# Tuning a minibinder against RusA

A tryptophan presents its broad indole ring from a strand of the target, the crossover junction endodeoxyribonuclease RusA from Sutterellaceae. The starting design, a helical minibinder of 66 residues, lay against that ring and the neighbouring strands.

Target sequence: MSFEFGFQVPGKARGAARPRFMRNGHTYIPDEDRRYRAFVQSMARKAIAGTQYTGKDALSFAVDILVCCKVPVSWTKAKKAAALRQEISPGKPDADNVAKIVLDSLNDIAWVDDSKVSILTVRKQYSDAYEGIRVWVEAEPTDRREA

Starting binder: RREYEIRRRISKRFPGDKKFVKLVKKFIKKRVKKGEPVTLKALAKDLFFHDPDGEKYAQYLWALEQ

This is the structural model for those sequences.
């Protein structure tokens, strides 16, 4: 049994889109948002399949998210270096929107629902080595001696 | 004592991956200096987030738990 897993989702990180309203009062989620959620789910399932992770009967969950953004090509050498030294942080995507899409996507995969996620950390940074997100999930088991 | 055993096991199991071994030793040293627990689980998370190859390195450390 294991109580943690990590996965990455390559490509430009996306945050949860705000629902769009139709004239009939119904809402919908843009196709890009839905496809990204499916991709997050696919990568999480693939990572779990290589482990013995279980979130069953967990007391709580801790989630750590790292958002890695590409340094804009148009920036000067000095600005690129400052970004890679983490002196400049990415403005988009918004950290809370990334968190929402990740937590929603992990329902019925890492847990039943995210109501027991008690610790959530999102960091954003520039990188020239990786564009995407890295997600680490830890479950607090009911038998603490096994942890 | 636990940090010594982890250092020994990674050097024995992965002698050809010097970058991995160096990173594990770096994070062991960091955790010892801070008084933080030195466990394979904690190190796996450290490496997972530190390096572009971090997912691979976390898997190496999880394999040692076997």
């Amino acid at each position: 049994m294991s109580f943690e897993f990590g996965f990455q989702v390559p490509g430009k990180a996306r945050g949860a889109a705000r629902p769009r309203f139709m004239r009939n009062g119904h809402t919908y989620i843009p196709d890009e948002d839905r496809r990204y959620r499916a991709f997050v789910q696919s990568m999480a399932r693939k990572a779990i399949a290589g482990t013995q992770y279980t979130g069953k009967d967990a007391l709580s969950f801790a989630v750590d998210i790292l958002v890695c953004c590409k340094v804009p090509v148009s920036w000067t050498k000095a600005k690129k270096a400052a970004a890679l030294r983490q002196e400049i942080s990415p403005g988009k995507p918004d950290a809370d929107n990334v968190a929402k899409i990740v937590l929603d996507s992990l329902n019925d995969i890492a847990w039943v629902d995210d109501s027991k996620v008690s610790i959530l950390t999102v960091r954003k940074q520039y990188s020239d080595a990786y564009e995407g997100i890295r997600v680490w999930v830890e479950a607090e088991p009911t038998d603490r001696r096994e942890a | 004592r636990r940090e010594y055993e982890i250092r020994r096991r990674i050097s024995k199991r992965f002698p050809g991956d010097k970058k991995f071994v160096k990173l594990v030793k770096k994070f062991i040293k960091k955790r010892v200096k801070k008084g933080e627990p030195v466990t394979l689980k904690a190190l796996a998370k450290d490496l997972f987030f530190h390096d572009p190859d971090g997912e691979k390195y976390a898997q190496y450390l999880w394999a040692l738990e076997q």

Nothing was measured in a laboratory: every structure and outcome here was computed. Each variant was made from, and compared with, the best design so far, called the parent. Mutations always refer to the binder.

## 1. K45R + F48M + F49P + E55R

On binder helix 3, Lys45 formed salt bridges with target Asp64 and Glu138, while Phe48 and Phe49 covered target Trp136 and its neighbours. Glu55, on helix 4, hydrogen-bonded to target Gln8.

The variant was predicted to bind far more weakly, with no reliable placement. Proline may have distorted the helix, although the other mutations could also have contributed.

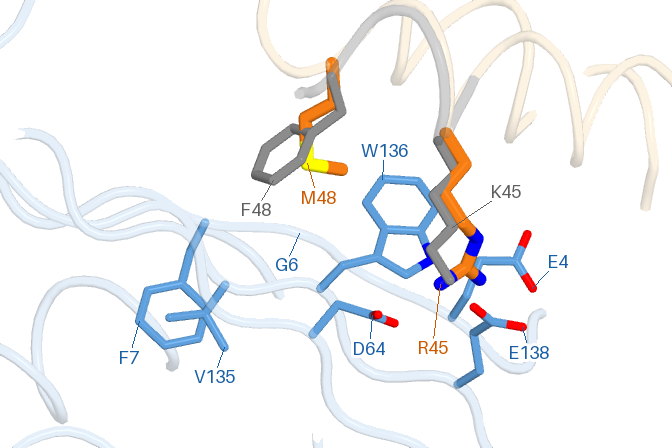
F48M and K45R are overlaid on the parent's pose near target Asp64 and Trp136, with old side chains gray, new ones orange and target residues blue. The close-ups each come from a single predicted structure, whose polar contacts are dashed; the discussion ignores those that don't recur across predictions.

## 2. L23A + K34E + K41S + F48I

Leu23 and Lys34, on helix 2, had no lasting target contacts. Lys41, on helix 3, rested against target Glu4, and Phe48 against target Gly6, Phe7 and Arg134 through Trp136.

Predicted to bind more tightly, this variant became the parent. Ser41 hydrogen-bonded to target Glu4. Ile48 still covered target Gly6, Phe7 and Trp136, and its backbone now hydrogen-bonded to target Gln8 and Arg134. Asp51 gained a backbone bond to target Gln8, while Lys45 lost target Glu138. A smaller side chain at 48 may have let the backbone approach, but no mutation was tested alone.

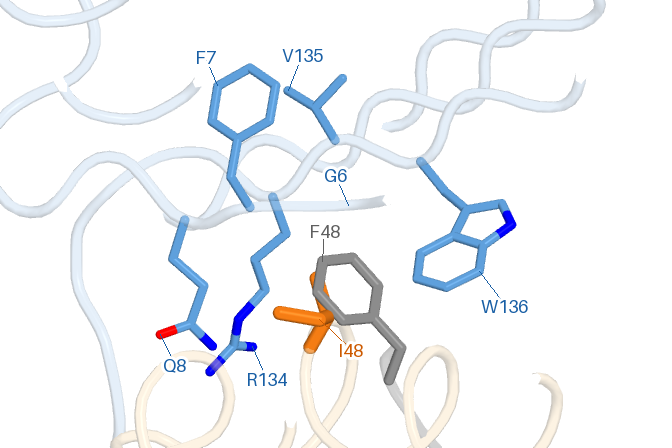
F48I is shown among target Gly6, Phe7, Gln8, Arg134 and Trp136.

## 3. K45E + E55M

Lys45 paired with target Asp64 and leaned on target Trp136. Glu55 lay against target Phe7 and Gln8, bonding to the latter's backbone.

Binding was predicted to be much weaker, and the pose became uncertain. Glutamate at 45 would probably repel target Asp64, and methionine at 55 would forfeit the side-chain hydrogen bond.

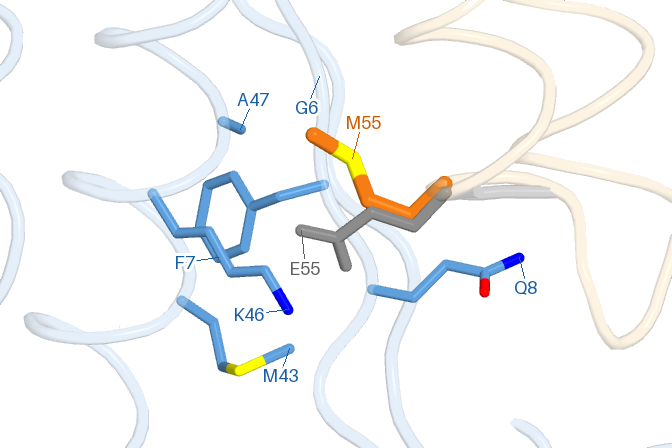
E55M is overlaid on the parent's pose beside target Phe7 and Gln8.

## 4. K45R + F49I

Next to Lys45 and its salt bridge, Phe49 spread across target Asp64, Leu66, Arg134, Val135 and Trp136.

This pair was predicted to bind far more weakly and had no dependable pose. Arginine preserves the charge, so losing the broad aromatic ring seems the likelier cause.

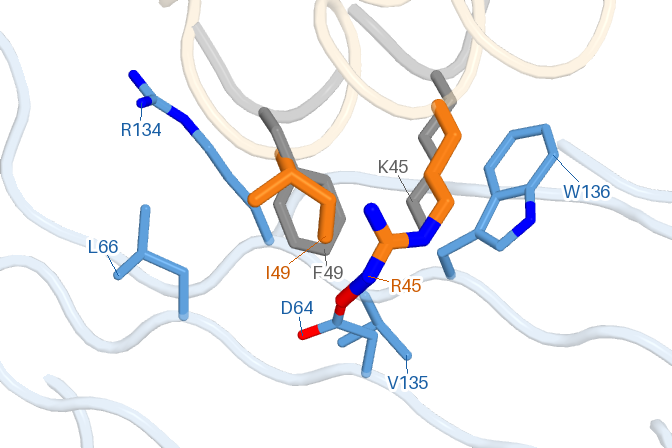
F49I and K45R are shown near target Asp64, Leu66 and Trp136.

## 5. K45L + E55Q

These mutations neutralised Lys45, the partner of target Asp64, and Glu55, which bonded to the backbone of target Gln8.

The prediction was for much weaker binding, without a settled complex. Glutamine can still hydrogen-bond, whereas leucine cannot form a salt bridge, which tentatively points to position 45.

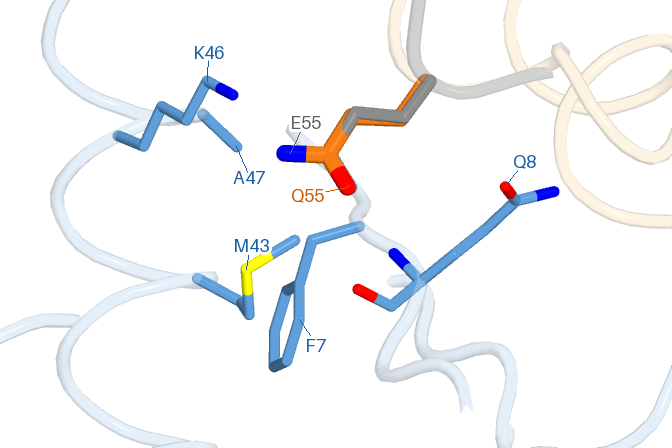
E55Q is overlaid on the parent's pose near target Phe7 and Gln8.

## 6. I48S + P52S + Q59F + Q66M

Ile48 sat against target Gly6, Phe7 and Trp136. Loop residue Pro52 only grazed the target, as did Gln59 on helix 4 and the terminal Gln66.

The variant was expected to bind far more weakly, and no convincing pose emerged. Small, polar serine at 48 plausibly left a hydrophobic patch uncovered.

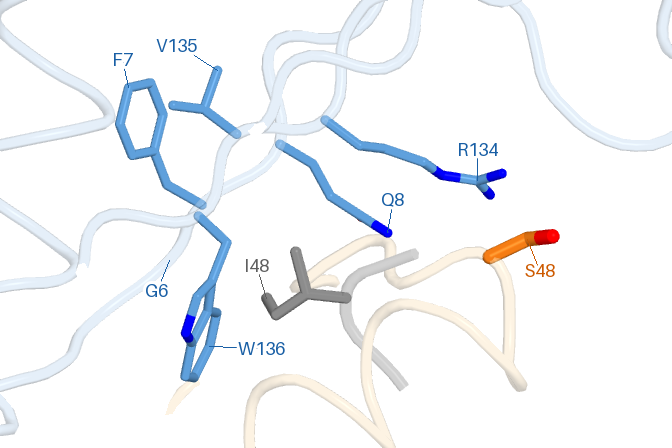
I48S is overlaid on the parent's pose by target Gly6, Phe7 and Trp136.

## 7. K45R + I48Y + D51E + D53N

Lys45 and Ile48 both touched target Trp136. In the following loop, Asp51 made backbone hydrogen bonds to target Gln8 and Arg134, and Asp53 brushed target Gln8.

Far weaker binding was predicted, with the placement unresolved. The least conservative mutation, to tyrosine, may have crowded the space that isoleucine filled.

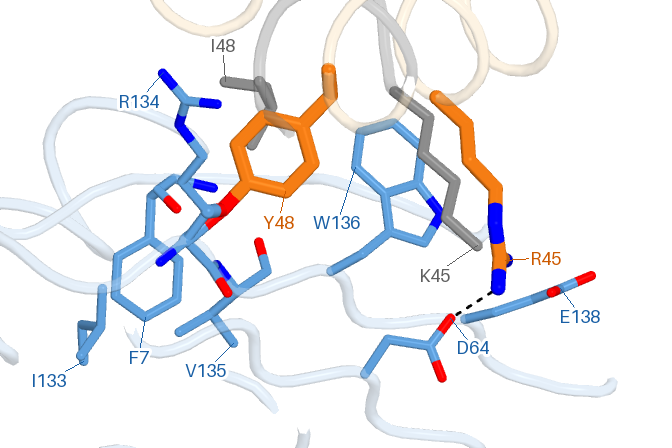
I48Y and K45R are shown near target Phe7, Asp64 and Trp136.

## 8. K45M + I48D + F49W

Lys45 supplied the salt bridge to target Asp64, while Ile48 and Phe49 provided hydrophobic cover around target Trp136.

This variant was predicted to bind much more weakly and could not be positioned reliably. A lost salt bridge, a buried carboxylate or an oversized ring could each explain that.

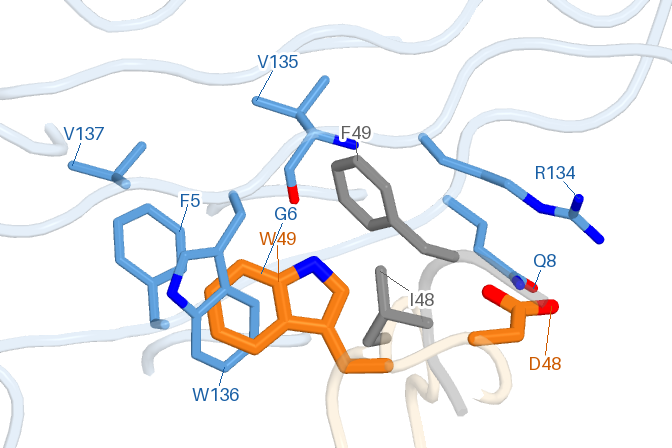
F49W and I48D are overlaid on the parent's pose near target Gly6, Arg134 and Trp136.

## 9. A44V + I48L + D53E + Q59K

Ala44, on helix 3, and Ile48 both met target Trp136. Asp53 skimmed target Gln8, and Gln59 lay lightly against the target helix at Lys46 and Ala47.

Binding was predicted to be far weaker, although a pose survived. Val44 and Leu48 still met target Trp136, while Glu53 and Lys59 made no lasting contact. Leu48 and Asp51 lost their backbone bonds to target Gln8, and Glu55 left target Phe7 and rearranged its bonding to Gln8. Altered packing may have nudged the binder out of register.

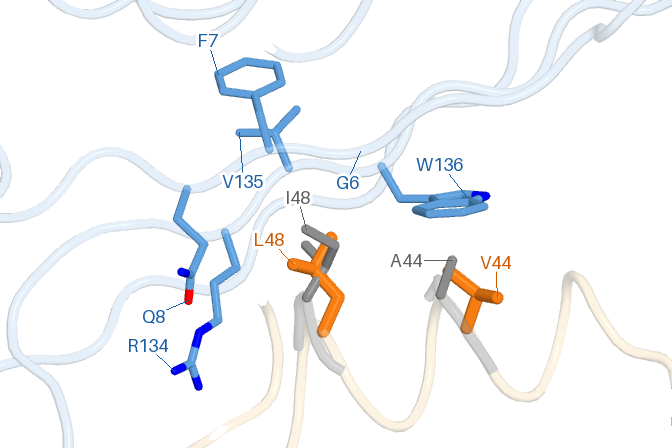
I48L and A44V are shown against target Gly6, Phe7, Gln8 and Trp136.

## 10. H50N + E55N

His50, at the end of helix 3, only brushed target Arg134. Glu55 lay on target Phe7 and Gln8, bonding to the latter's backbone.

The pair was predicted to bind far more tightly and was carried forward. Asn50 stayed peripheral, but Asn55 bonded to target Gln8 through both side chain and backbone, and Gly54 added a backbone bond. Gln59 now bonded to the backbone of target Lys46, and Trp62 reached target Ala47. The shorter, neutral Asn55 probably let helix 4 settle closer, though a contribution from Asn50 cannot be excluded.

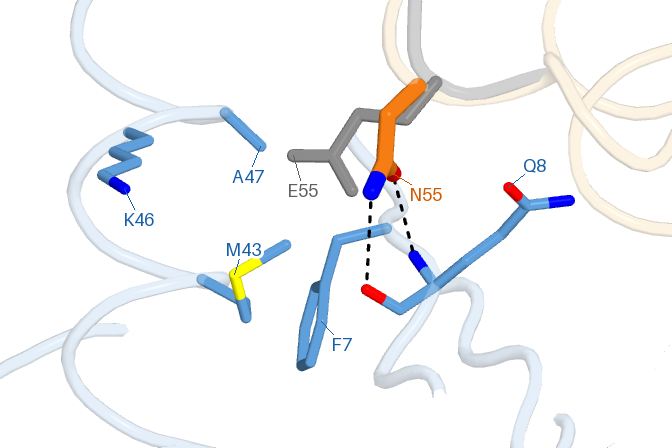
E55N is shown beside target Phe7, Gln8, Met43, Lys46 and Ala47.

## 11. F49Y + N50Q + D51T + N55M

Phe49 covered target Arg134 through Trp136, with Asn50 at the fringe. Asp51 and Asn55 both hydrogen-bonded to target Gln8.

Predicted binding was much weaker, and no trustworthy pose remained. Methionine cannot reproduce the amide's hydrogen bond, and tyrosine's hydroxyl may have fitted poorly.

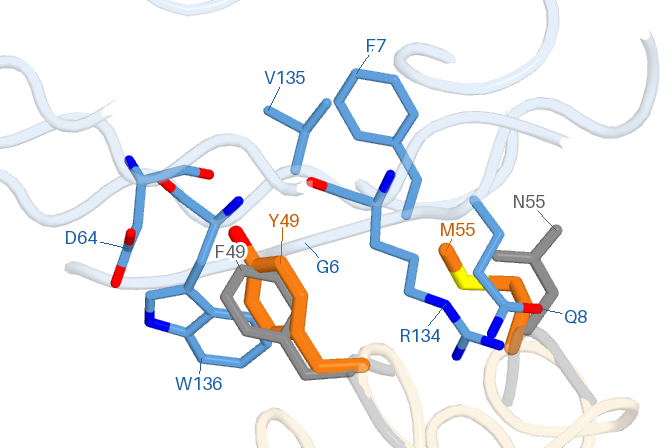
F49Y and N55M are overlaid on the parent's pose near target Gln8, Asp64 and Trp136.

## 12. K12E + F14Y + D51E

Lys12, on helix 1, and Phe14, in the loop after it, had no persistent target contacts. Asp51 used its backbone to bond to target Gln8 and Arg134.

The variant was predicted to bind more tightly and replaced the parent. Glu51 kept those bonds, while Glu12 and Tyr14 remained off the interface, so the contacts did not explain the gain.

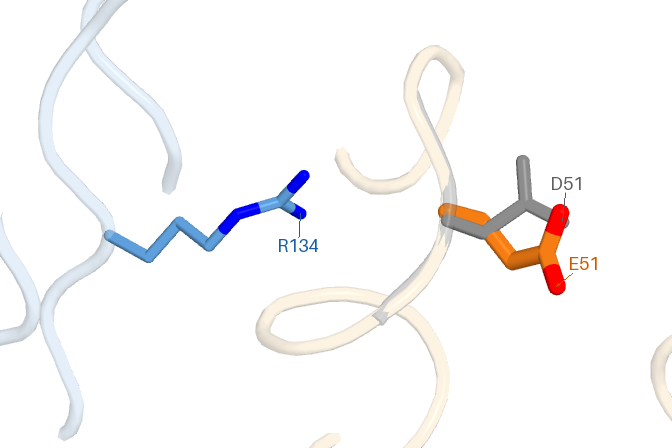
D51E is shown next to target Arg134.

## 13. I10S + S41K + K45R + E65A

Ser41 hydrogen-bonded to target Glu4, and Lys45 paired with target Asp64. Ile10, on helix 1, and Glu65, on helix 4, had no regular target partners.

This combination was predicted to bind more weakly. Lys41 formed a salt bridge with target Glu4, and Arg45 kept the one with target Asp64, showing that arginine could fit there. However, Phe49 lost target Val135, Trp62 lost target Ala47, and Gln59 switched its bond from target Lys46 to Ala47. The bulkier side chains may have shifted the binder.

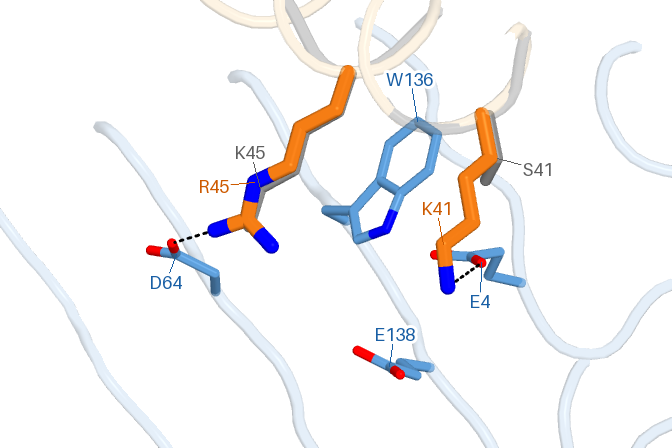
K45R and S41K are shown with target Glu4, Asp64, Trp136 and Glu138.

## 14. S11K + K30R + S41R

Ser11 and Lys30, on helices 1 and 2, lacked stable target contacts, whereas Ser41 bonded to target Glu4.

Weaker binding was predicted. Arg41 merely grazed target Met1, Glu4 and Trp136, and the other new residues stayed off the interface. Together with the previous variant, this suggested that a short hydrogen-bond donor suits position 41 better than a long cation.

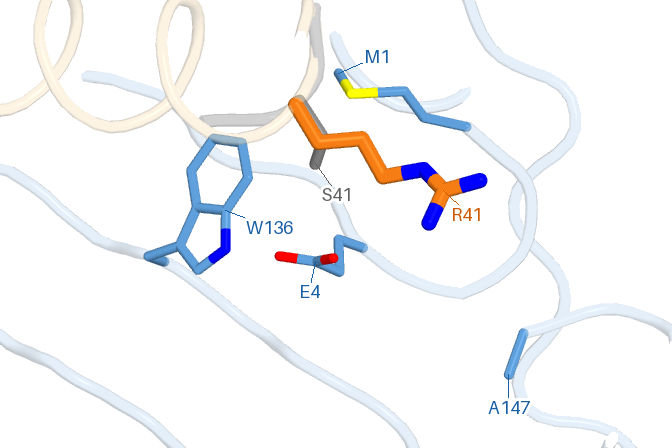
S41R is shown near target Met1, Glu4 and Trp136.

## 15. I48K + N50D

Ile48 nestled against target Gly6, Phe7, Gln8 and Trp136, while Asn50 lightly touched target Arg134.

The variant was predicted to bind far more weakly, with no credible pose. Burying lysine's charge in a largely hydrophobic spot was the likely cost.

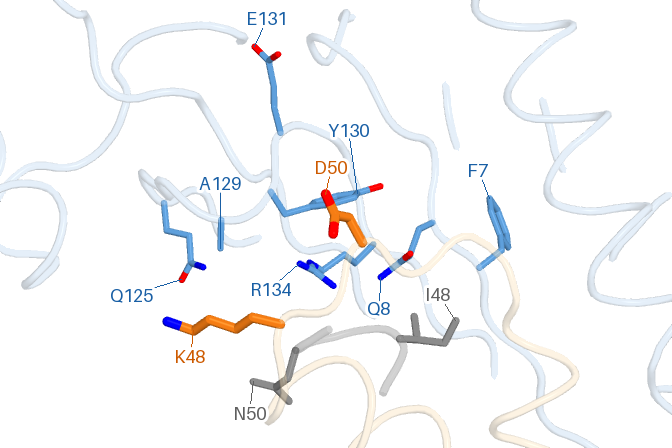
I48K and N50D are overlaid on the parent's pose near target Phe7, Gln8 and Arg134.

## 16. K45I + E51Q + Q66S

Lys45 paired with target Asp64, the Glu51 backbone bonded to target Gln8 and Arg134, and Gln66 bonded to the backbone of target Gly50.

Much weaker binding was predicted, and the pose was again indeterminate. Every variant lacking a positive charge at 45 fared this way, implicating the salt bridge, although each carried other mutations.

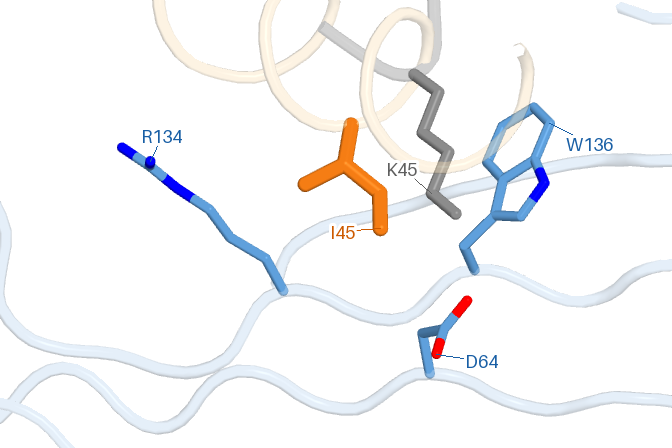
K45I is shown beside target Asp64, Arg134 and Trp136.

## What this target wants

The best design was variant 12, carrying L23A + K34E + K41S + F48I, then H50N + E55N, then K12E + F14Y + D51E. It had a confidently modelled interface and was predicted to bind far more tightly than the start.

Final binder: RREYEIRRRISERYPGDKKFVKAVKKFIKKRVKEGEPVTLSALAKDLIFNEPDGNKYAQYLWALEQ

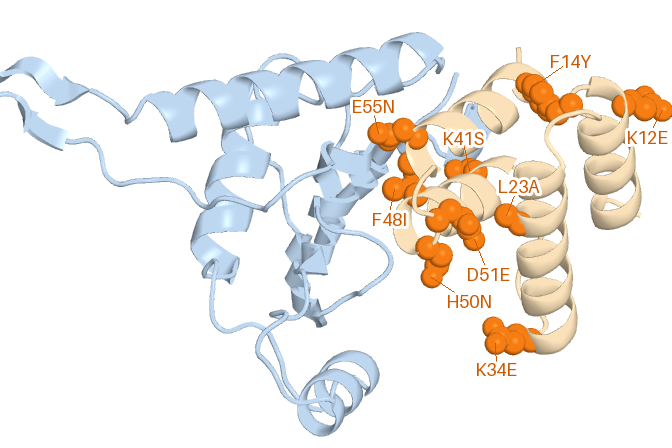
The whole final complex is shown with the target pale blue, the binder pale orange and side chains that differ from the start as orange spheres.

The predictions favored surrounding target Trp136 with binder Ala44, Lys45, Ile48, Phe49 and Trp62. Position 48 did best with a compact, branched hydrophobe, specifically isoleucine, and position 49 with phenylalanine. Position 45 appeared to need a positive charge facing target Asp64, preferably lysine.

Around this core, the predictions favored short polar side chains: Ser41 for target Glu4 and Asn55 for target Gln8. Backbone bonds from binder positions 48, 51, 54 and 55 converged on target Gln8, while Gln59 and Gln66 bonded to the target backbone at Lys46 and Gly50.

The predictions argued against polar, charged or bulky residues at 48, replacing Phe49, removing the positive charge at 45, long cations at 41 and methionine at 55. Because mutations always came in groups, each of these preferences remains an inference.